# Mutations in an antibody Fv against a Spiroplasma KH domain-containing protein

Target, a KH domain-containing protein from an unclassified Spiroplasma (possibly a single domain of it): MMNYINTVKILISPIVKDINNIQIRMLNENDNELEILIMTSDSDLARLIGKKGLIIDSICRLVNVKASREQKRIKVSLEAFNE

Starting Fv: VH: EVQLQQFGAELVKPGASVKISCKASGYTFALYDIDWVKQSHGKSLEWIGDIFPFDGDTVYNQKFKGKATLTVDKSSSTAYMELRSLTSEDTAIYYCARSGRNGMYHWGQGTSVTVSS VL: DIVMTQSPSSLSVSAGEKVTMSCKSSQSLYDSDYGENYLAWYQQKPGQPPKLLISGASTRASGVPDRFTGSGSGTDFTLTISSVQAEDLAVYYCQNLYKSPYTFGAGTKLELK

Modelled complex:
Amino acid sequence: MMNYINTVKILISPIVKDINNIQIRMLNENDNELEILIMTSDSDLARLIGKKGLIIDSICRLVNVKASREQKRIKVSLEAFNE
Amino acid sequence: EVQLQQFGAELVKPGASVKISCKASGYTFALYDIDWVKQSHGKSLEWIGDIFPFDGDTVYNQKFKGKATLTVDKSSSTAYMELRSLTSEDTAIYYCARSGRNGMYHWGQGTSVTVSS
Amino acid sequence: DIVMTQSPSSLSVSAGEKVTMSCKSSQSLYDSDYGENYLAWYQQKPGQPPKLLISGASTRASGVPDRFTGSGSGTDFTLTISSVQAEDLAVYYCQNLYKSPYTFGAGTKLELK
Repeated sequence: MMNYINTVKILISPIVKDINNIQIRMLNENDNELEILIMTSDSDLARLIGKKGLIIDSICRLVNVKASREQKRIKVSLEAFNE
Repeated sequence: EVQLQQFGAELVKPGASVKISCKASGYTFALYDIDWVKQSHGKSLEWIGDIFPFDGDTVYNQKFKGKATLTVDKSSSTAYMELRSLTSEDTAIYYCARSGRNGMYHWGQGTSVTVSS
Repeated sequence: DIVMTQSPSSLSVSAGEKVTMSCKSSQSLYDSDYGENYLAWYQQKPGQPPKLLISGASTRASGVPDRFTGSGSGTDFTLTISSVQAEDLAVYYCQNLYKSPYTFGAGTKLELK
């Protein structure tokens, strides 16, 4: 069984400063599509996006390499707390 | 909607400096790079550099190092470009744009800088 | 620096005709790790800032009509307009997004007869 939330947590842990104050939730679940939401502080949101969006682009690609082996597509969304 | 507001014209003398602004609205300013682009009269586009407002990380085209300085003021959601030691070759329209990995998605209307004696 | 070479410098065509223009880079813009080409196309109408048309060599930006098609990979890229319309009068630029400095081509000017 694939644990995409744990995969996302592993990928973002070295990037953020406060992993214990980050929530990762599954939002939309269809047969072949999943949406994962990462909720974080404003500063950790900027770290996850990165200059030119390079960090979030890489996270999405790595998660979807794993997901494609199970014929799934994953959308990763980012939000700041207090939004 | 995302907007980048630039003011239309600056007339300056050779040797002077000019600081042009780019005020962003409609999104969280700290999260996305601002790029600056020069367009000389009727000519191609030249990439000057970019700045990531979160931490001020800035990359310059080597051609513009020493000419251009990019800064941001996060509290006013405004990016700035200062051009120094102006010559007639600096006469151009200067655009700011919000960018991501795949291109420059939102552009300001441009500031026309004219350098004349 | 990656040099971007566009051809032709100008085109004059009748409305309804198919237009093809070329963009060649001095280095490959293909990233094999991600399987993507870091090439964008822009349209600049008279008196306006550039507008993004195509990202990733082939992906149309939001609101761009499907008569605009980007293709190619590596060093050779093509923008095609399948049936030119009057509002397509503009200069078209390609841009390297693979490596800083993110250089532009000199542009292809599209004129209608």

Binder residues are marked HC (heavy chain) or LC (light chain), and numbering is sequential along each chain. All structures and binding effects described here are computed, not measured.

The site is a target loop, G50, K51 and K52, with its flanking helices. HC D33, D35 and D50 form salt bridges with the loop's lysines. HC L31 and F54 lie against the helix before the loop, while HC R101 and LC Y34 reach the helix after it. Each step mutates the running best, initially the starting Fv.

## Step 1: HC F54E

HC F54E, in CDR-H2, makes predicted affinity much lower. The phenylalanine rests on target S43, A46 and R47, whereas the mutant cannot be placed reliably. Glutamate could in principle pair with the arginine, but this helix surface appears to need the ring's broad nonpolar face.

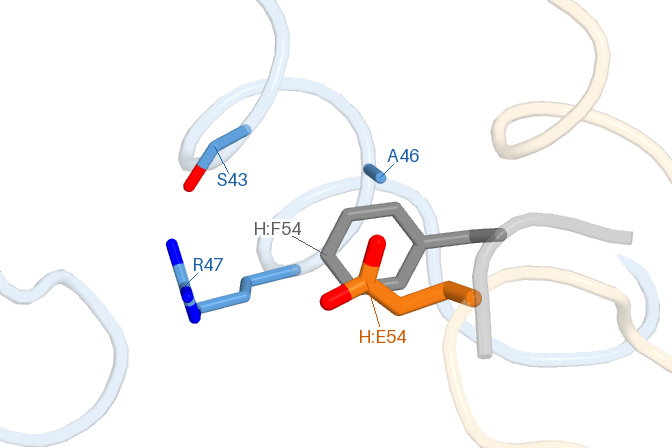
HC F54E beside target S43, A46 and R47, with the old side chain in gray, the new one in orange and target residues in blue. These views use one predicted model apiece and draw its polar contacts as dashes; a bond that most other predictions lack is treated as absent in the text.

## Step 2: HC D35F

Predicted affinity is also far lower with HC D35F, in CDR-H1. The aspartate forms a salt bridge with target K52, and no dependable binding arrangement emerges for the mutant. Phenylalanine removes a countercharge and may also crowd the lysine.

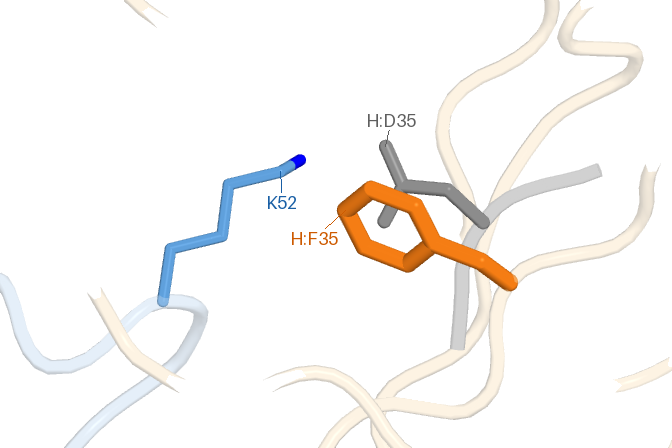
HC D35F with target K52.

## Step 3: HC D33K

The CDR-H1 charge reversal HC D33K gives sharply lower predicted affinity. The aspartate pairs with target K51, lies against K52 and hydrogen-bonds to the K52 backbone. The mutant's position is uncertain, but a positive charge here would probably repel both lysines.

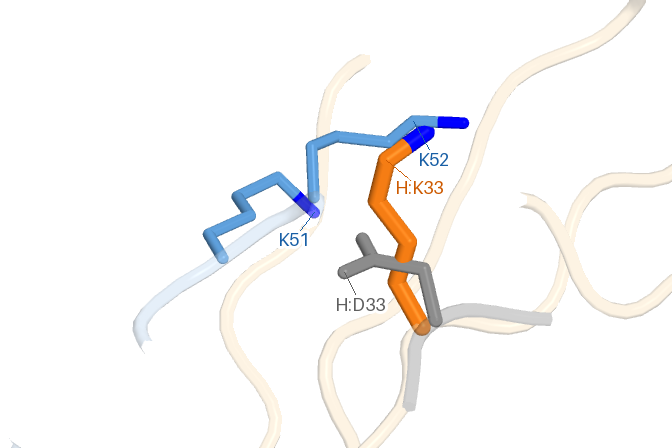
HC D33K, overlaid on the earlier design's pose, with target K51 and K52.

## Step 4: HC R101W

With HC R101W, in CDR-H3, predicted affinity is lower. Both residues touch target L54 and form a backbone-to-backbone hydrogen bond with K52, and tryptophan adds packing against target K52 and D57. These contacts do not explain the loss, though arginine's charge or flexibility may matter.

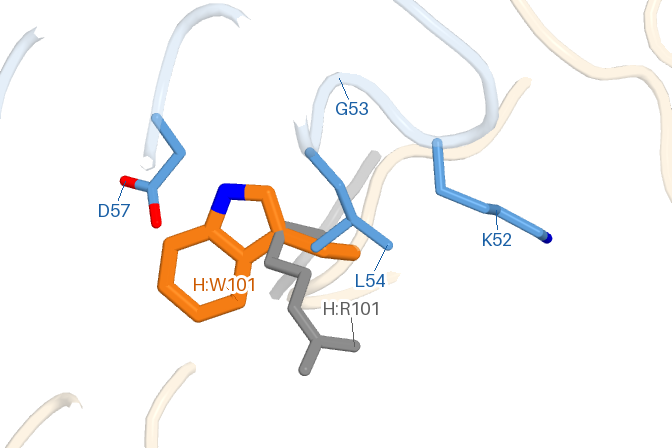
HC R101W among target K52, G53, L54 and D57.

## Step 5: HC T58R

HC T58R leaves predicted affinity about the same and is not kept. Threonine and arginine alike only graze target K51, suggesting that this CDR-H2 side chain is too peripheral for the added charge to count.

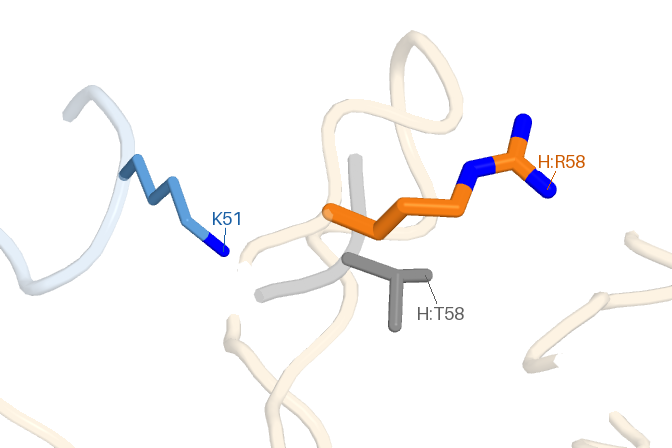
HC T58R near target K51.

## Step 6: HC L31E

Much lower predicted affinity follows HC L31E, in CDR-H1. Leucine covers a nonpolar patch of target L45, A46 and I49, while the glutamate variant has no well-defined placement. Burying a carboxylate there would likely cost hydration without supplying a charged partner.

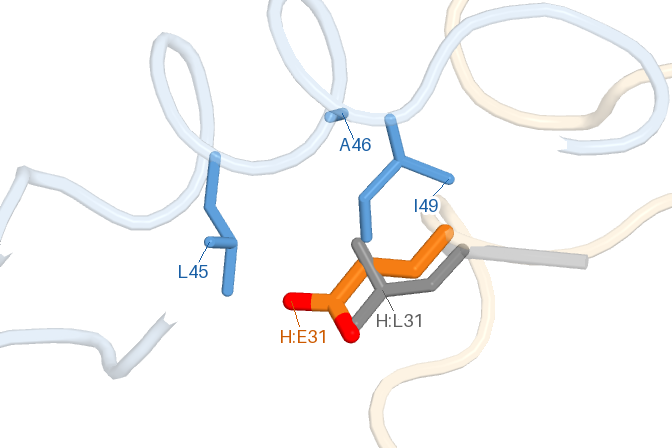
HC L31E with target L45, A46 and I49.

## Step 7: HC D50E + HC V59Y

Together, HC D50E + HC V59Y in CDR-H2 make predicted affinity far lower. HC D50 forms salt bridges with target K51 and K52, and HC V59 only brushes K51. The mutant's contacts are uncertain. A longer acid may misalign the bridges, or tyrosine may crowd the loop, but the two effects cannot be separated.

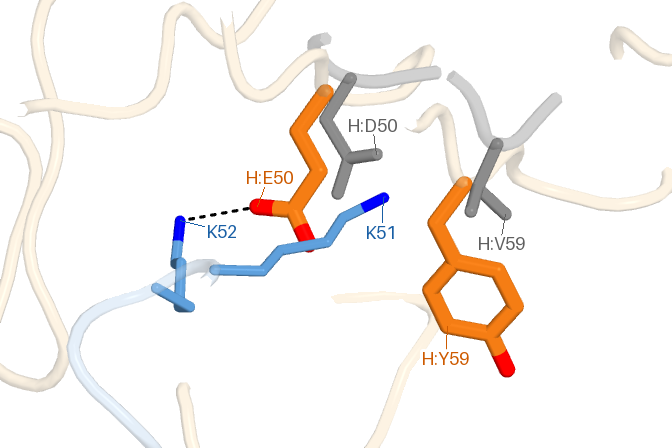
HC D50E + HC V59Y with target K51 and K52.

## Step 8: LC Y102K

For LC Y102K, in CDR-L3, predicted affinity is much lower. The tyrosine has only marginal contact with target K52, yet the mutant yields no reliable complex. The new lysine may repel target K52, or the ring may be needed to support neighboring binder loops.

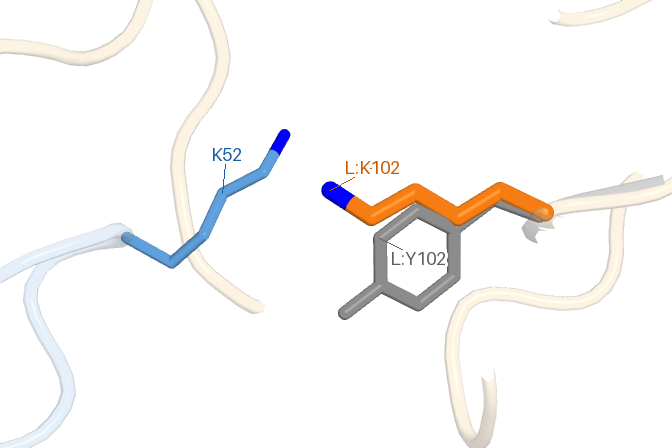
LC Y102K, superimposed on the earlier design's pose, with target K52.

## Step 9: HC D57G

HC D57G, in CDR-H2, lowers predicted affinity. The aspartate lies against target K51 and hydrogen-bonds to it through the binder's backbone, whereas glycine scarcely reaches it. Removing the side chain sacrifices packing and may loosen the backbone that makes this bond.

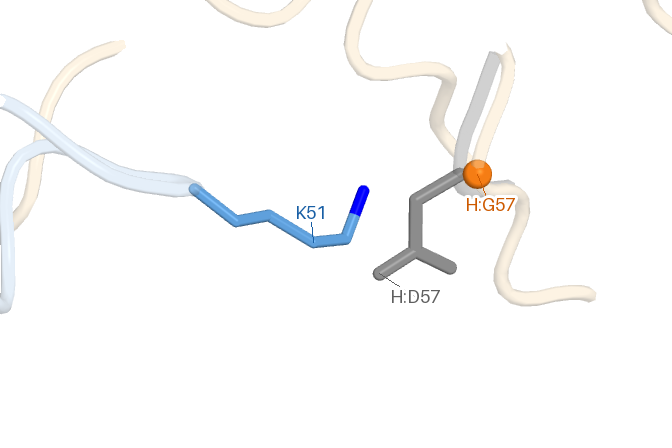
HC D57G beside target K51.

## Step 10: HC G100T

Predicted affinity is higher with HC G100T, in CDR-H3, and this variant replaces the starting Fv as the running best. Both residues only skim target K52, so direct contact does not explain the gain. Elsewhere, LC Y34 shifts its packing from target R61 to L54. Threonine may restrict CDR-H3 and thereby adjust how the adjacent light-chain loop sits.

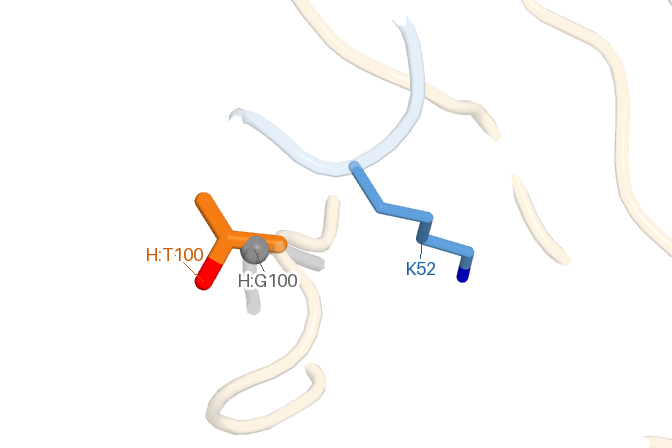
HC G100T near target K52.

## Step 11: HC S99T

HC S99T, in CDR-H3, has little effect on predicted affinity, so serine stays. Either residue hydrogen-bonds to target K52. The shared hydroxyl seems sufficient, with the extra methyl group tolerated but adding nothing evident.

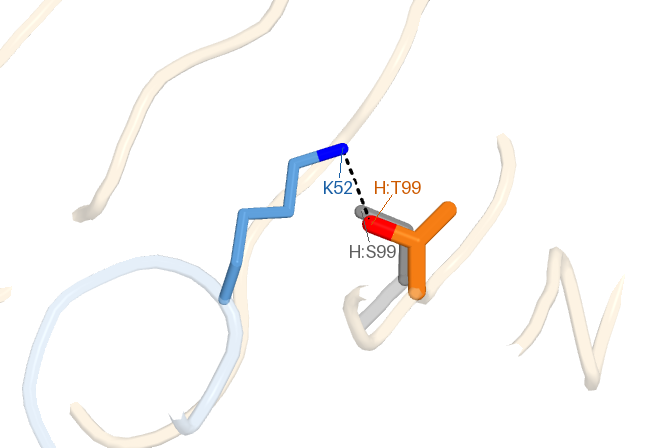
HC S99T with target K52.

## Step 12: HC D33Y + LC Y102E

The pair HC D33Y + LC Y102E gives far lower predicted affinity. It removes the HC D33 salt bridge to target K51 and puts an acid at LC 102, previously on the fringe of target K52. How this variant would sit is unclear. Relocating the charge apparently fails to preserve lysine recognition, although neither mutation is tested alone.

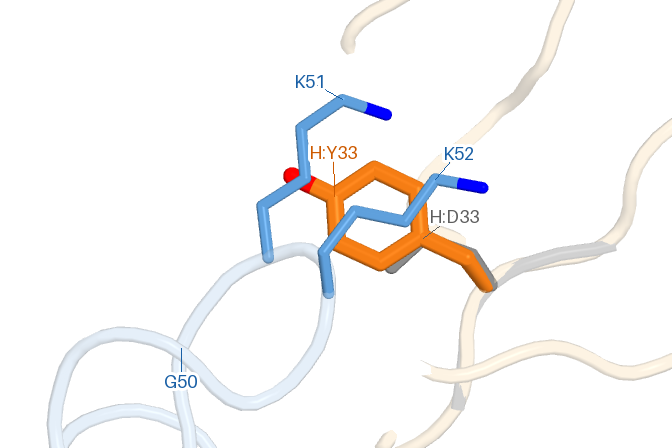
HC D33Y, overlaid on the earlier design's pose, with target G50, K51 and K52.

## Step 13: HC F52I + LC D33I

Predicted affinity is much lower after HC F52I + LC D33I. In the running best, HC F52 (CDR-H2) lies over target G50 and K51, and the backbone of LC D33 (CDR-L1) hydrogen-bonds to target R61. The mutant cannot be positioned with confidence. A flat ring may fit against glycine better than branched isoleucine does, but either mutation could be responsible.

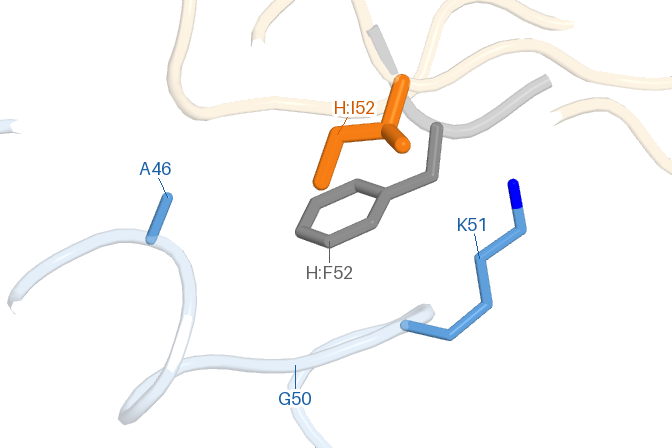
HC F52I with target A46, G50 and K51.

## Step 14: HC L31Y

HC L31Y brings higher predicted affinity and joins HC G100T in the running best. Tyrosine preserves leucine's packing against target L45, A46 and I49 and adds a hydrogen bond to target D42. Unlike the glutamate of step 6, it offers a nonpolar body for the patch and a donor for the nearby acid, which plausibly explains their opposite effects.

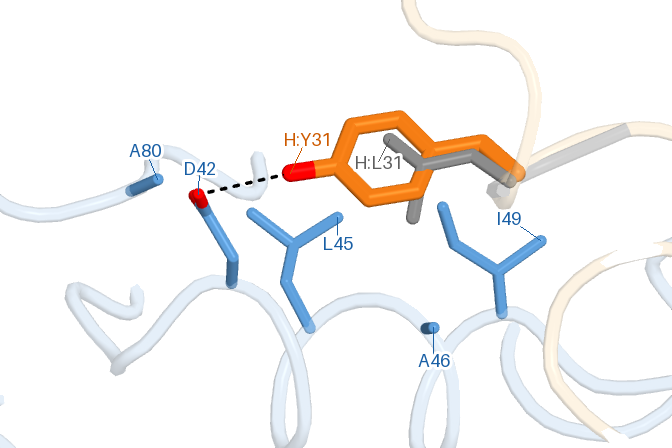
HC L31Y among target D42, L45, A46, I49 and A80.

## Step 15: HC A30I + LC D33F

With HC A30I + LC D33F, predicted affinity is higher again, and both are carried forward. In CDR-H1, alanine hardly meets target A46, whereas isoleucine rests against D42 and A46. LC F33 keeps the backbone hydrogen bond to target R61 and adds packing against S58, R61 and L62. Greater coverage of the flanking helices is a likely cause, though each mutation's share is unknown.

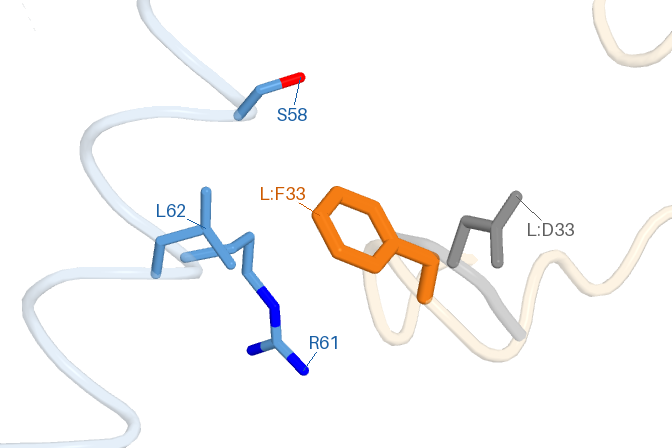
LC D33F with target S58, R61 and L62.

## Step 16: HC R101L

HC R101L results in much lower predicted affinity. Leucine retains the backbone hydrogen bond with target K52 and the contact with L54, and it adds packing against K52, so the contacts again do not account for the loss. Tryptophan and leucine both lack arginine's charged, polar tip, which may be the feature that matters.

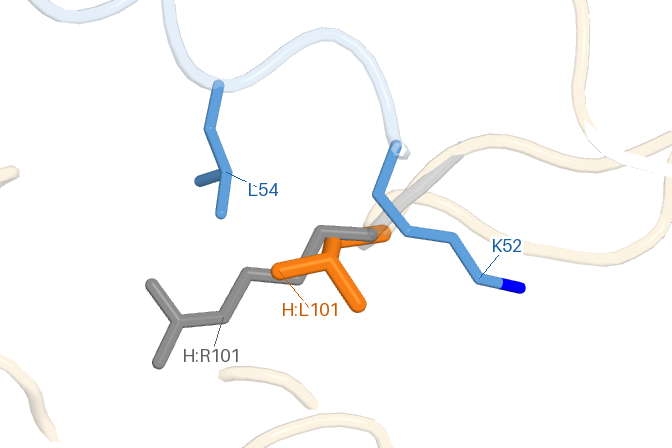
HC R101L beside target K52 and L54.

## Step 17: HC D57T

Predicted affinity is essentially unchanged by HC D57T, and the running best keeps aspartate. Threonine maintains both the packing and the backbone hydrogen bond with target K51. Together with the glycine result, this suggests that having a side chain here matters more than having a negative charge.

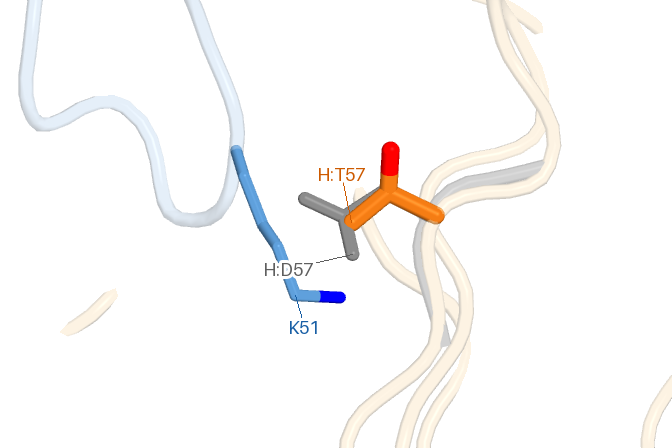
HC D57T beside target K51.

## Step 18: LC Y98I

LC Y98I, in CDR-L3, gives similar predicted affinity and is not adopted. Neither residue makes persistent contact with the target, consistent with a position outside the interface.

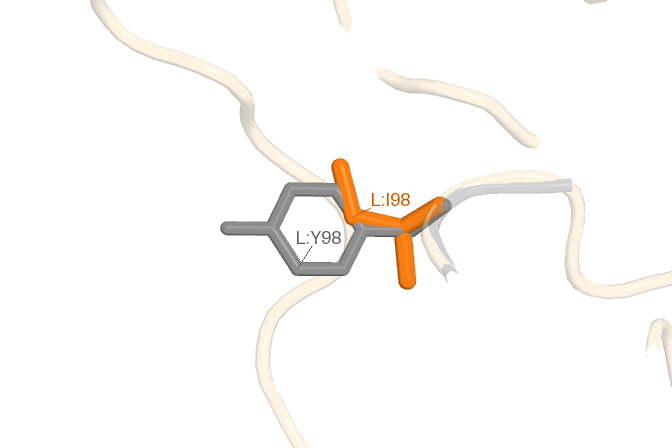
LC Y98I, with no target residue near enough to be drawn.

## The final design

The overall best design carries HC A30I + HC L31Y + HC G100T + LC D33F. Its predicted affinity is much higher than that of the starting Fv, and its interface is modelled with confidence. The original salt bridges remain, and LC Y34 now lies against target L54 and D57 and hydrogen-bonds to target S58.

Final Fv: VH: EVQLQQFGAELVKPGASVKISCKASGYTFIYYDIDWVKQSHGKSLEWIGDIFPFDGDTVYNQKFKGKATLTVDKSSSTAYMELRSLTSEDTAIYYCARSTRNGMYHWGQGTSVTVSS VL: DIVMTQSPSSLSVSAGEKVTMSCKSSQSLYDSFYGENYLAWYQQKPGQPPKLLISGASTRASGVPDRFTGSGSGTDFTLTISSVQAEDLAVYYCQNLYKSPYTFGAGTKLELK

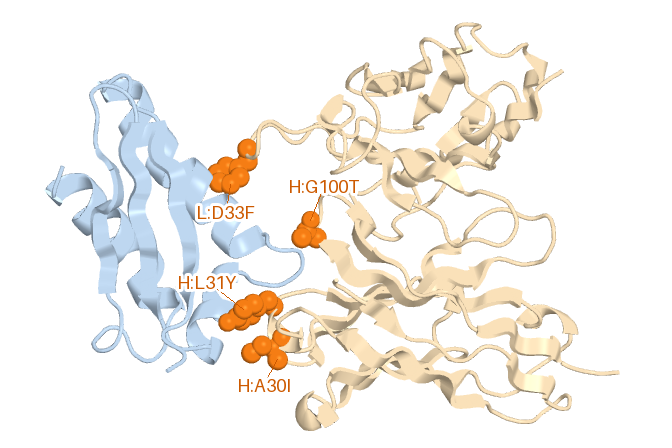
The whole final complex, with the target in pale blue, the binder in pale orange and side chains that differ from the start as orange spheres.

## What this target wants from a binder

The predictions favor an acidic center around target K51 and K52, supplied by aspartates at HC 33, 35 and 50. Beside them, serine or threonine serves at HC 99, and aspartate or threonine at HC 57. CDR-H3 does best with threonine at HC 100 and arginine at HC 101, for reasons their own contacts do not reveal.

Around this center, the predictions favor aromatic and nonpolar side chains against the helices: phenylalanine at HC 54, and tyrosine at HC 31, which also reaches target D42. Isoleucine at HC 30 and phenylalanine at LC 33 are supported as a pair. The case for keeping HC F52 over target G50 also rests on a double mutation.

The changes to avoid are charge on the helix-facing positions HC 31 and 54, lysine at HC 33 or LC 102 near the target's own lysines, disruption of the central aspartates, and glycine at HC 57. Hydrophobic replacements for HC R101 also lower predicted affinity, even though they add contacts.